# Side-chain changes in a minibinder against a CarD family regulator

A binder at this site must reconcile two kinds of chemistry. The target, a CarD family transcriptional regulator from Bacillaceae, presents β-strands in which hydrophobic side chains lie among charged and polar ones. Covering the former is favorable, but burying the latter without a partner is costly.

The target sequence is: MFEVGDKIFYPMYGAGIVEAIEEKEILGETQLYYILNMPFRDIQVMIPKGKTENLKIREVSDASTMDQVLTSFNEEVEVEEPSANRNQRYRDNMNKLKTGDIHNHVEVIRELVALNKKRPLGTDDKKLLENAQQFLISEIVLTKDVELDQATVILKEAIKH

The starting binder, an 82-residue miniprotein, is: SSFYYDRFGLDEENVRLLAALLGISEEEVRRLTISELALALARFARESGQVNVTFEFQSADDDDDPSVKIVIDGDAIHITFR

Co-folded model of the target and the binder:
């Protein structure tokens, strides 16, 4: 259960803030909705109060967890030969992002950055990497209470080792 | 940060289509806020048994608001203003 002002992560959309809890009427039924402000995407989201668990919405990571996540980019990454099935690799990475788990976001970023060093990523993998980075950047902003440009630099520096 | 609830100018073709889709008058469509429009579209999608529906609208008569995109994704309603 979330309150107004809570900092949350919405899988596949990024970090945001519970701006309001409002009563809305649909088909003669009245329900409470969370109104989420996703400031980094210029998106507003309305979600029925009882559906946040089904959507896997969570609070953003605390600062200690975020620091651990950022430090994990220093670990050596062994990039196995690209899967013989590029479609399977794409699906596995997409499924990792769909979990909303911050450690899975790191795994996707680490793998795709390492592959990109060996040869240019295809269009789908480029977009996956961009999305994974934006999800993590948005979470850094809210966890560390920094500006978007600062969060972007923090992530870029972490990825460089 | 509450700009998503402002009125949005729709071109006449979209007004006509939305009126037919939602079963309300064109005048009623013109009076909807973006939030009210999104809720009405969510109702339509639910009644139609659709889980994922995207509506995208252009403002041909108002270049200051070139588009709004409303995505109904299960129980969630996403409003993007471009």
């Amino acid at each position: 259960m979330f309150e107004v002002g809570d900092k949350i992560f919405y899988p596949m959309y990024g970090a945001g803030i519970v701006e309001a809890i409002e009563e809305k009427e649909i088909l003669g039924e009245t329900q409470l909705y969370y109104i989420l402000n996703m400031p980094f995407r210029d998106i507003q989201v309305m979600i029925p109060k009882g559906k946040t668990e089904n959507l896997k919405i969570r609070e953003v990571s605390d600062a200690s967890t975020m620091d651990q996540v950022l430090t994990s980019f220093n670990e050596e990454v062994e990039v196995e030969e690209p899967s013989a099935n590029r479609n399977q690799r794409y699906r596995d990475n997409m499924n990792k992002l769909k979990t909303g788990d911050i450690h899975n976001h790191v795994e996707v970023i680490r793998e795709l950055v390492a592959l990109n060093k060996k040869r240019p990523l295809g269009t789908d993998d480029k977009k996956l990497l961009e999305n994974a980075q934006q999800f993590l950047i948005s979470e850094i902003v809210l966890t560390k209470d920094v500006e978007l440009d600062q969060a972007t630099v923090i992530l870029k520096e972490a990825i460089k080792h | 940060s509450s700009f998503y609830y402002d009125r949005f100018g729709l071109d006449e073709e979209n007004v006509r289509l939305l009126a037919a889709l939602l079963g309300i008058s064109e005048e009623e469509v013109r009076r909807l806020t973006i939030s009210e429009l999104a809720l009405a579209l969510a109702r339509f999608a639910r009644e139609s048994g659709q889980v994922n529906v995207t509506f995208e609208f252009q403002s041909a008569d108002d270049d200051d608001d070139p588009s709004v995109k409303i995505v109904i994704d299960g129980d969630a309603i996403h409003i993007t203003f471009r």

All structures and outcomes here are computed predictions, and no binding has been measured. Each mutant carries changes in the binder and is compared with the parent, the best design up to that point.

Initially, the binder's third strand pairs with the target's backbone at Gln44 and Met46, and its His78 hydrogen-bonds to the target's Tyr10. Its third helix rests on the target's Lys24, Ile26 and Leu27.

## Methionine at 4, glutamine at 77

The first mutant has methionine in place of Tyr4, a loop residue lying against the target's Gln44, and glutamine in place of Ile77, which pairs with and packs against the target's Met46. Predicted binding is greatly reduced, and no reliable complex emerges. A polar amide may suit the methionine surface poorly, although either change could be responsible.

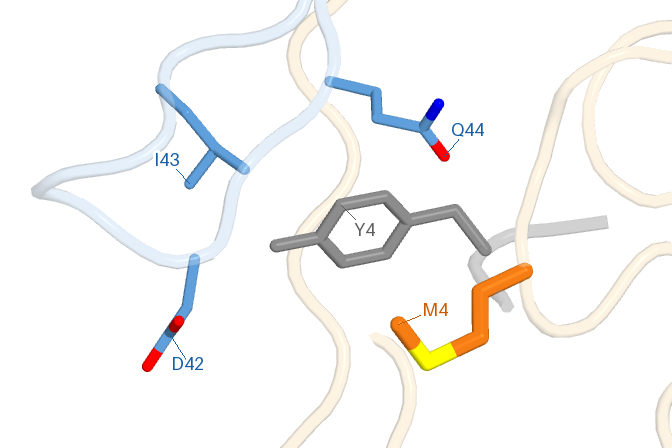
Methionine in place of Tyr4 near the target's Asp42, Ile43 and Gln44, with the old side chain gray, the new one orange and target residues blue. The close-ups each come from a single predicted structure, whose polar contacts are dashed; the text counts only contacts that most of the models share.

## Glycine at 35, arginine at 47

In the third helix, glycine goes in place of Ser35, which grazes the target's Lys24 and Met46, and arginine in place of Glu47, which packs against its Leu27. The mutant outperforms the starting design in silico and becomes the parent. Both new residues make only glancing contact, while the binder's Tyr4 shifts from the target's Gln44 to Met46. Arginine may better complement the nearby acidic residues, but its contribution is not isolated.

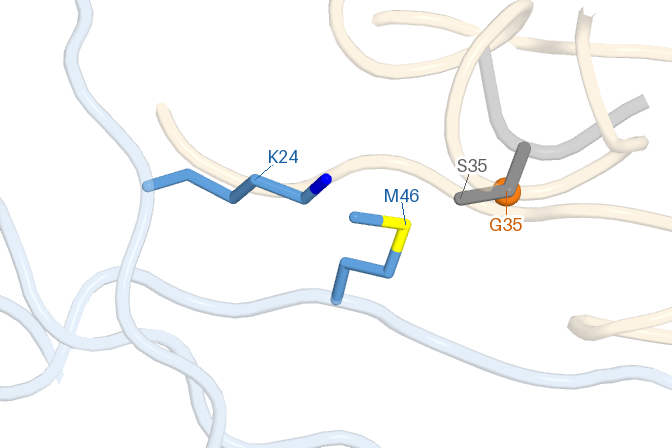
Glycine in place of Ser35, with the target's Lys24 and Met46.

## Glutamine at 3, asparagine at 39

This mutant has glutamine in place of Phe3, a loop residue against the target's Gln44, and asparagine in place of Leu39, which reaches from the helix to the target's Lys24, Ile26, Tyr33 and Met46. Predicted binding is far weaker, with no dependable placement. Both changes trade hydrophobic groups for amides, which plausibly cover this surface poorly.

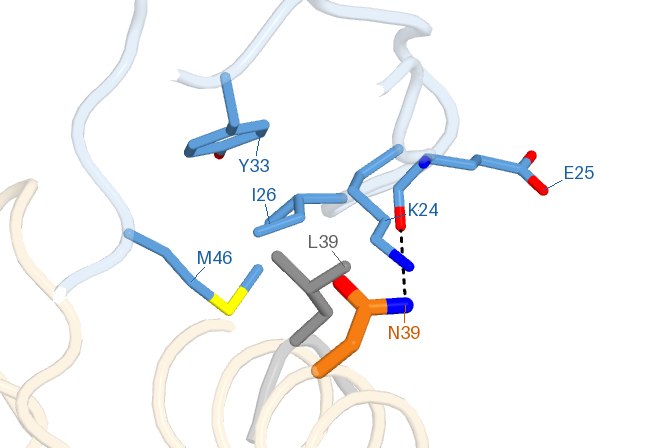
Asparagine in place of Leu39, with the target's Lys24, Glu25, Ile26, Tyr33 and Met46.

## Serine at 51, arginine at 80

Serine goes in place of Val51, a loop residue without lasting target contact, and arginine in place of Thr80, a strand residue against the target's Ile43. Predicted binding is improved, and both changes are kept. Ser51 stays off the interface and Arg80 still packs against the same isoleucine, so the contacts leave the gain unexplained.

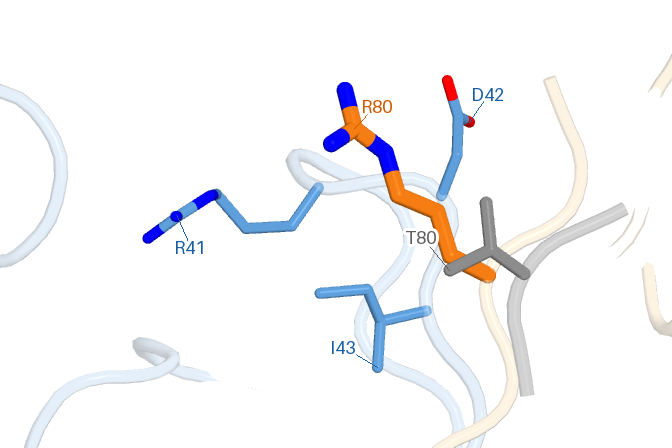
Arginine in place of Thr80, with the target's Arg41, Asp42 and Ile43.

## Alanine at 2, leucine at 43

Here alanine stands in place of Ser2, a loop residue hydrogen-bonded to the target's Glu19 and Gln44. Leucine stands in place of Arg43, a helix residue that touches the target's Ile26 and binds Glu25 through a salt bridge and a hydrogen bond to its backbone. Predicted binding is essentially unchanged, so the parent stays. Ala2 only brushes the target's Gln44, while Leu43 packs against its Ile26, Leu27 and Glu29. New packing, and a salt bridge from the binder's Glu36 to the target's Lys24, may offset the lost bonds.

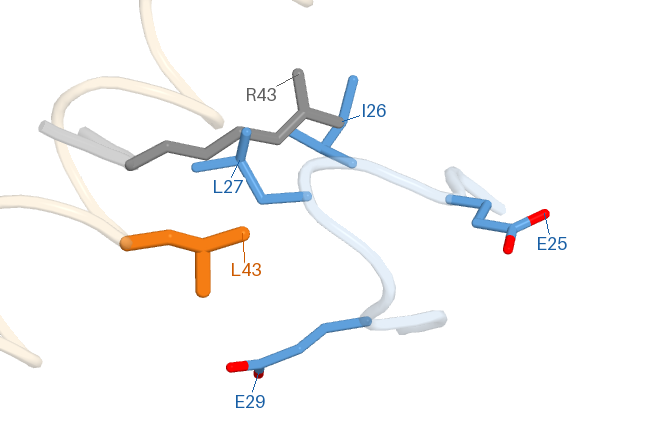
Leucine in place of Arg43, with the target's Glu25, Ile26, Leu27 and Glu29.

## Phenylalanine at 4, arginine at 5

This mutant puts phenylalanine in place of Tyr4 and arginine in place of Tyr5. Both tyrosines hydrogen-bond to the target's Glu22, and Tyr4 also bonds to its Lys24 and Gln44 and packs against Ile35 and Met46. The mutant underperforms in silico. Phe4 keeps the packing without the hydrogen bonds, and Arg5 forms a salt bridge with the target's Glu22. That bridge may be a poor substitute for an aromatic ring that both bonds and packs.

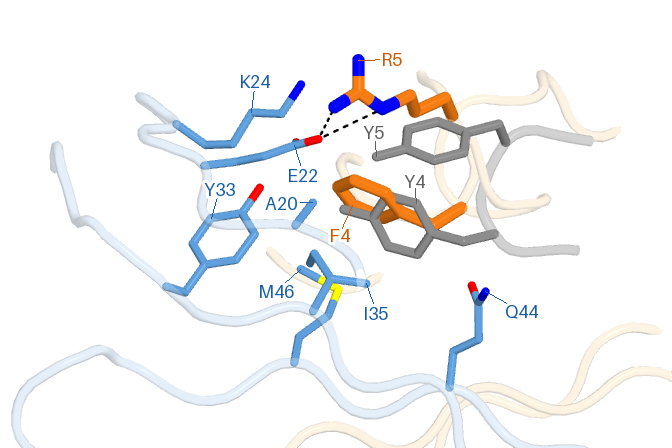
Phenylalanine in place of Tyr4 and arginine in place of Tyr5, with the target's Ala20, Glu22, Lys24, Tyr33, Ile35, Gln44 and Met46.

## Histidine at 4, tryptophan at 79

Histidine in place of Tyr4, with the same network of contacts, accompanies tryptophan in place of Ile79, whose backbone pairs with the target's Gln44. Predicted binding falls sharply. Trp79 keeps the pairing and adds contacts with the target's Gln44, Val45 and Met46, but His4 has no persistent contact and Tyr5 stops packing on the target's Glu22. The bulky indole may displace the N-terminal loop, or histidine may fail to anchor it.

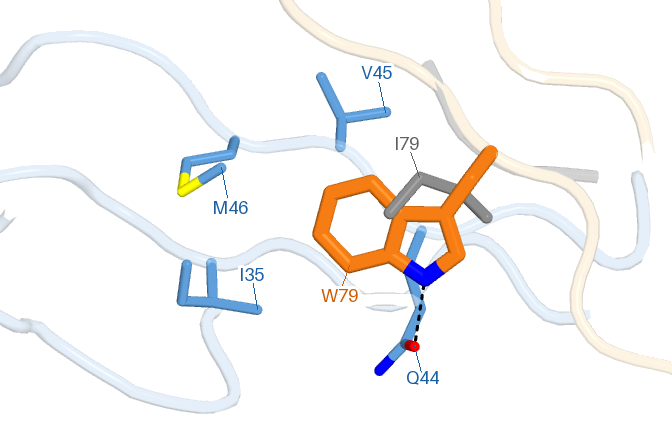
Tryptophan in place of Ile79, with the target's Ile35, Gln44, Val45 and Met46.

## Histidine at 3, phenylalanine at 77

Histidine goes in place of Phe3, which packs against the target's Gln44 and bonds to it through the backbone. Phenylalanine goes in place of Ile77, the strand partner of the target's Met46. The mutant underperforms badly in silico and finds no convincing pose. A ring at 77 may crowd the paired strands, though the more polar residue at 3 could also contribute.

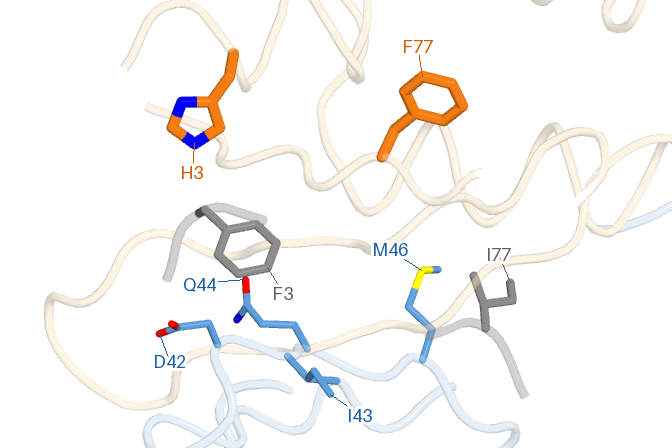
Phenylalanine in place of Ile77 and histidine in place of Phe3, laid onto the parent's pose with the target's Asp42, Ile43, Gln44 and Met46.

## Tyrosine at 3, arginine at 79

Tyrosine in place of Phe3 and arginine in place of Ile79 alter residues that both meet the target's Gln44. Predicted binding is much weaker, and the binder's position becomes uncertain. A long, charged side chain may be difficult to accommodate near the target's Met46, but the added hydroxyl at 3 cannot be excluded as the cause.

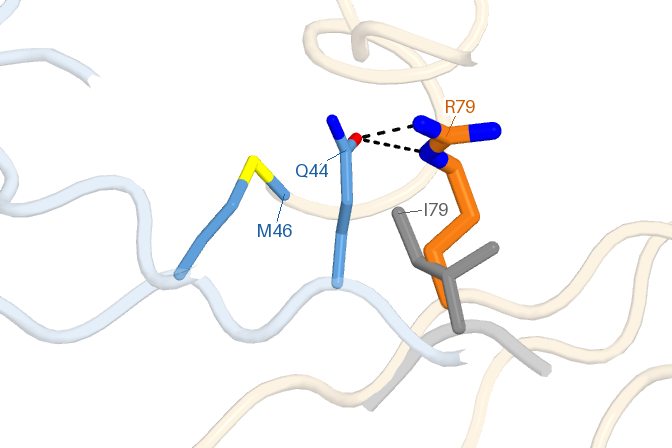
Arginine in place of Ile79, with the target's Gln44 and Met46.

## Isoleucine at 4, glycine at 65

This mutant has isoleucine in place of Tyr4, the hydrogen-bond partner of the target's Glu22 and Lys24, and glycine in place of Asp65, a loop residue with no regular target contact. Predicted binding is stronger, making this the new parent. Ile4 packs against the target's Ile35 and Gln44 and retains the backbone bond to Gln44. The tyrosine hydroxyl thus appears dispensable, although Gly65, still off the interface, may contribute indirectly.

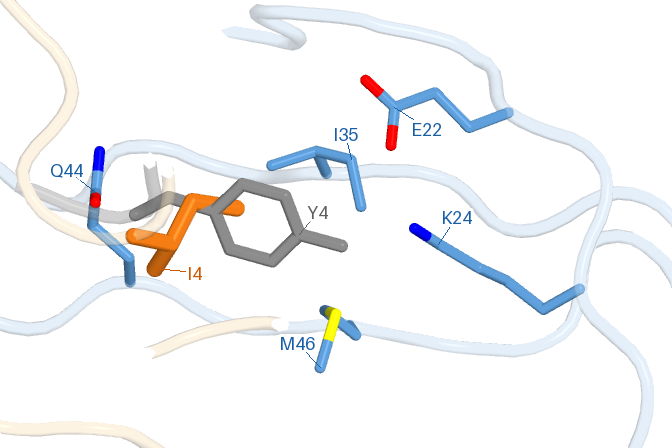
Isoleucine in place of Tyr4, with the target's Glu22, Lys24, Ile35, Gln44 and Met46.

## Glutamate at 75, leucine at 81

Glutamate goes in place of Asp75, a loop residue that touches the target's Pro48 and forms a salt bridge with its Lys51. Leucine goes in place of Phe81, a strand residue that skims the target's Asp42. Predicted binding is severely reduced, with no trustworthy complex. Since the charge is preserved, side-chain length may matter at 75, or Phe81 may support the binder's own fold.

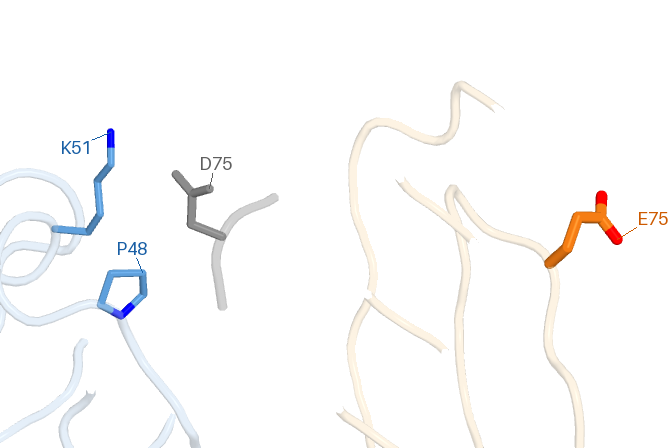
Glutamate in place of Asp75, laid onto the parent's pose with the target's Pro48 and Lys51.

## Methionine at 39, leucine at 75

Methionine in place of Leu39, which rests on the target's Lys24 and Ile26, joins leucine in place of Asp75, the partner of its Lys51. The mutant underperforms by a wide margin in silico and lacks a well-defined pose. Leucine cannot form the salt bridge, and flexible methionine may fit less snugly, but these effects cannot be separated.

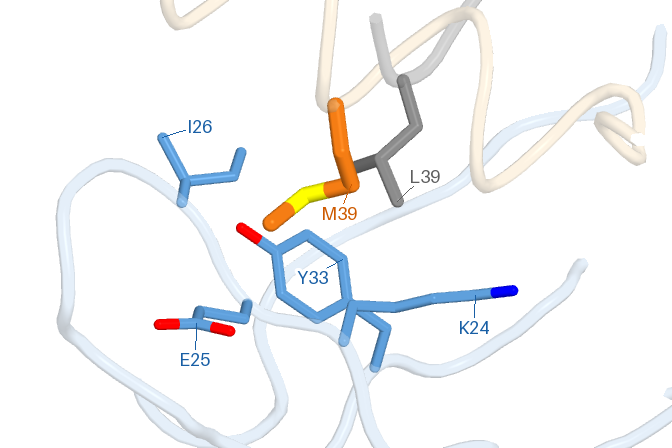
Methionine in place of Leu39, laid onto the parent's pose with the target's Lys24, Glu25, Ile26 and Tyr33.

## Valine at 4, serine at 77

Valine stands in place of Ile4, which contacts the target's Ile35 and Gln44, and serine in place of Ile77, which lies against its Met46. Predicted binding is reduced. Val4 keeps the same partners, while Ser77 retains the backbone pairing but loses the packing. Both side chains are smaller, and serine favors strands less than isoleucine, which may loosen the interface.

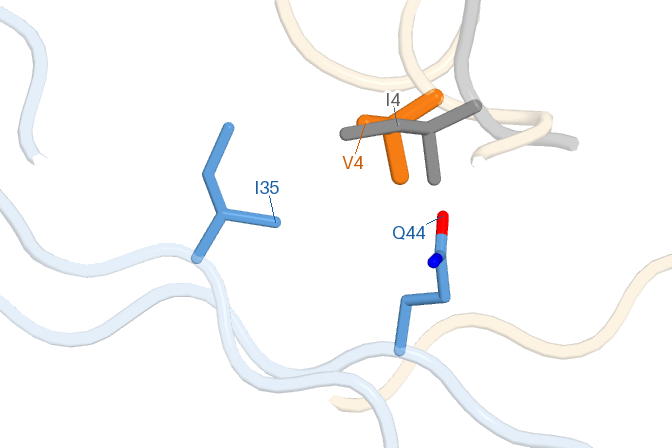
Valine in place of Ile4, with the target's Ile35 and Gln44.

## Valine at 43 and 77

This mutant has valine in place of Arg43, which bonds to the backbone of the target's Glu25 and touches its Ile26, and valine in place of Ile77, beside its Met46. It outperforms the parent in silico, and both changes are retained. Val43 covers the target's Ile26 and Leu27, the binder's Arg46 gains a salt bridge with the target's Glu29, and Arg47 bonds to the backbone of the target's Leu27. These gains may outweigh small losses at Ile4 and Asp75. Like serine, Val77 keeps the pairing without the packing, suggesting that strand-favoring β-branching matters more than that contact.

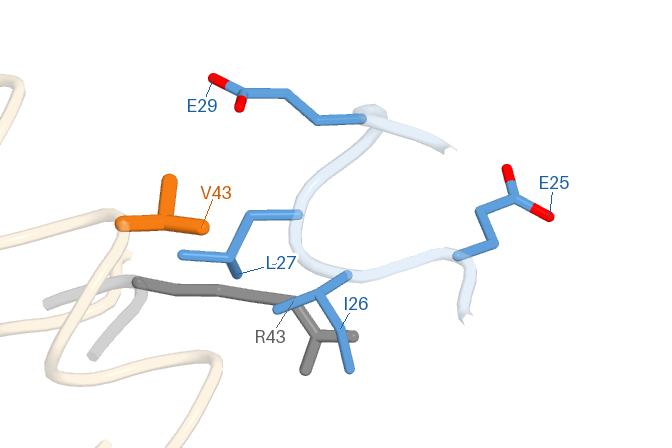
Valine in place of Arg43, with the target's Glu25, Ile26, Leu27 and Glu29.

## Tyrosine at 77 and 79

Tyrosine goes in place of Val77, paired with the target's Met46, and in place of Ile79, which pairs with its Gln44 and packs against Met46. Predicted binding is far weaker, and no credible arrangement is found. The rings probably crowd the strand junction, consistent with the earlier aromatic changes here.

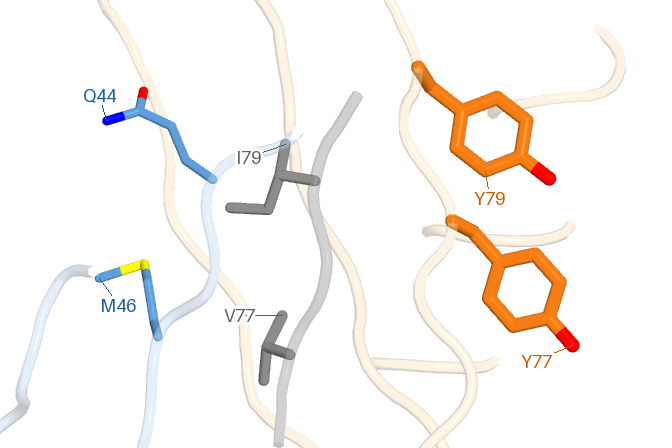
Tyrosine in place of both Val77 and Ile79, laid onto the parent's pose with the target's Gln44 and Met46.

## The resulting design

The best design is the mutant with valine at 43 and 77, which also inherits Ile4, Gly35, Arg47, Ser51, Gly65 and Arg80. It far outperforms the starting design in silico, and its interface is modelled with confidence.

Its sequence is: SSFIYDRFGLDEENVRLLAALLGISEEEVRRLTIGELALALAVFARRSGQSNVTFEFQSADDDDGPSVKIVIDGDAVHIRFR

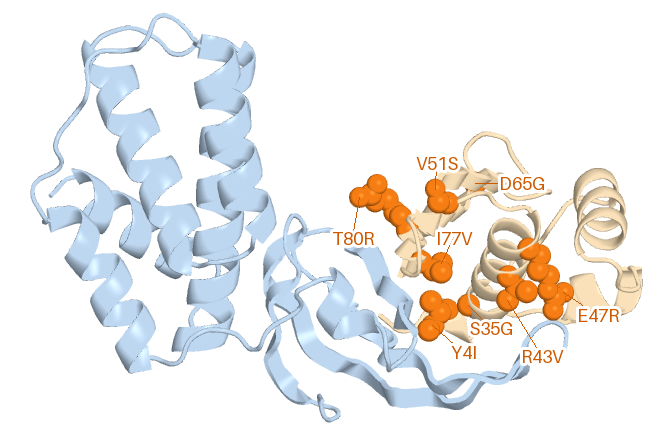
The final complex, with the target pale blue, the binder pale orange and side chains that differ from the start as orange spheres.

## What the target asks of a binder

The predictions favor a strand that pairs with the target's Gln44 and Met46 through compact, β-branched residues at binder positions 77 and 79. Between them, the binder's His78, never varied, meets the target's Tyr10, Tyr13, Ile43 and Val45. At the N-terminus, the favored residues are Phe3 and Ile4 over the target's Gln44 and Ile35, with Tyr5 bonded to its Glu22.

On the helix, the predictions favor hydrophobic Leu39 and Val43 against the patch around the target's Ile26 and Leu27. Complementary charges lie at the edges, where the binder's Arg46 and Arg47 face the target's Glu29, and Asp75 lies beside its Lys51.

Aromatic, charged or polar replacements at 77 and 79 appear best avoided, as do the tested departures from Phe3, Leu39 and Asp75. Because the changes came in pairs, each preference remains an inference.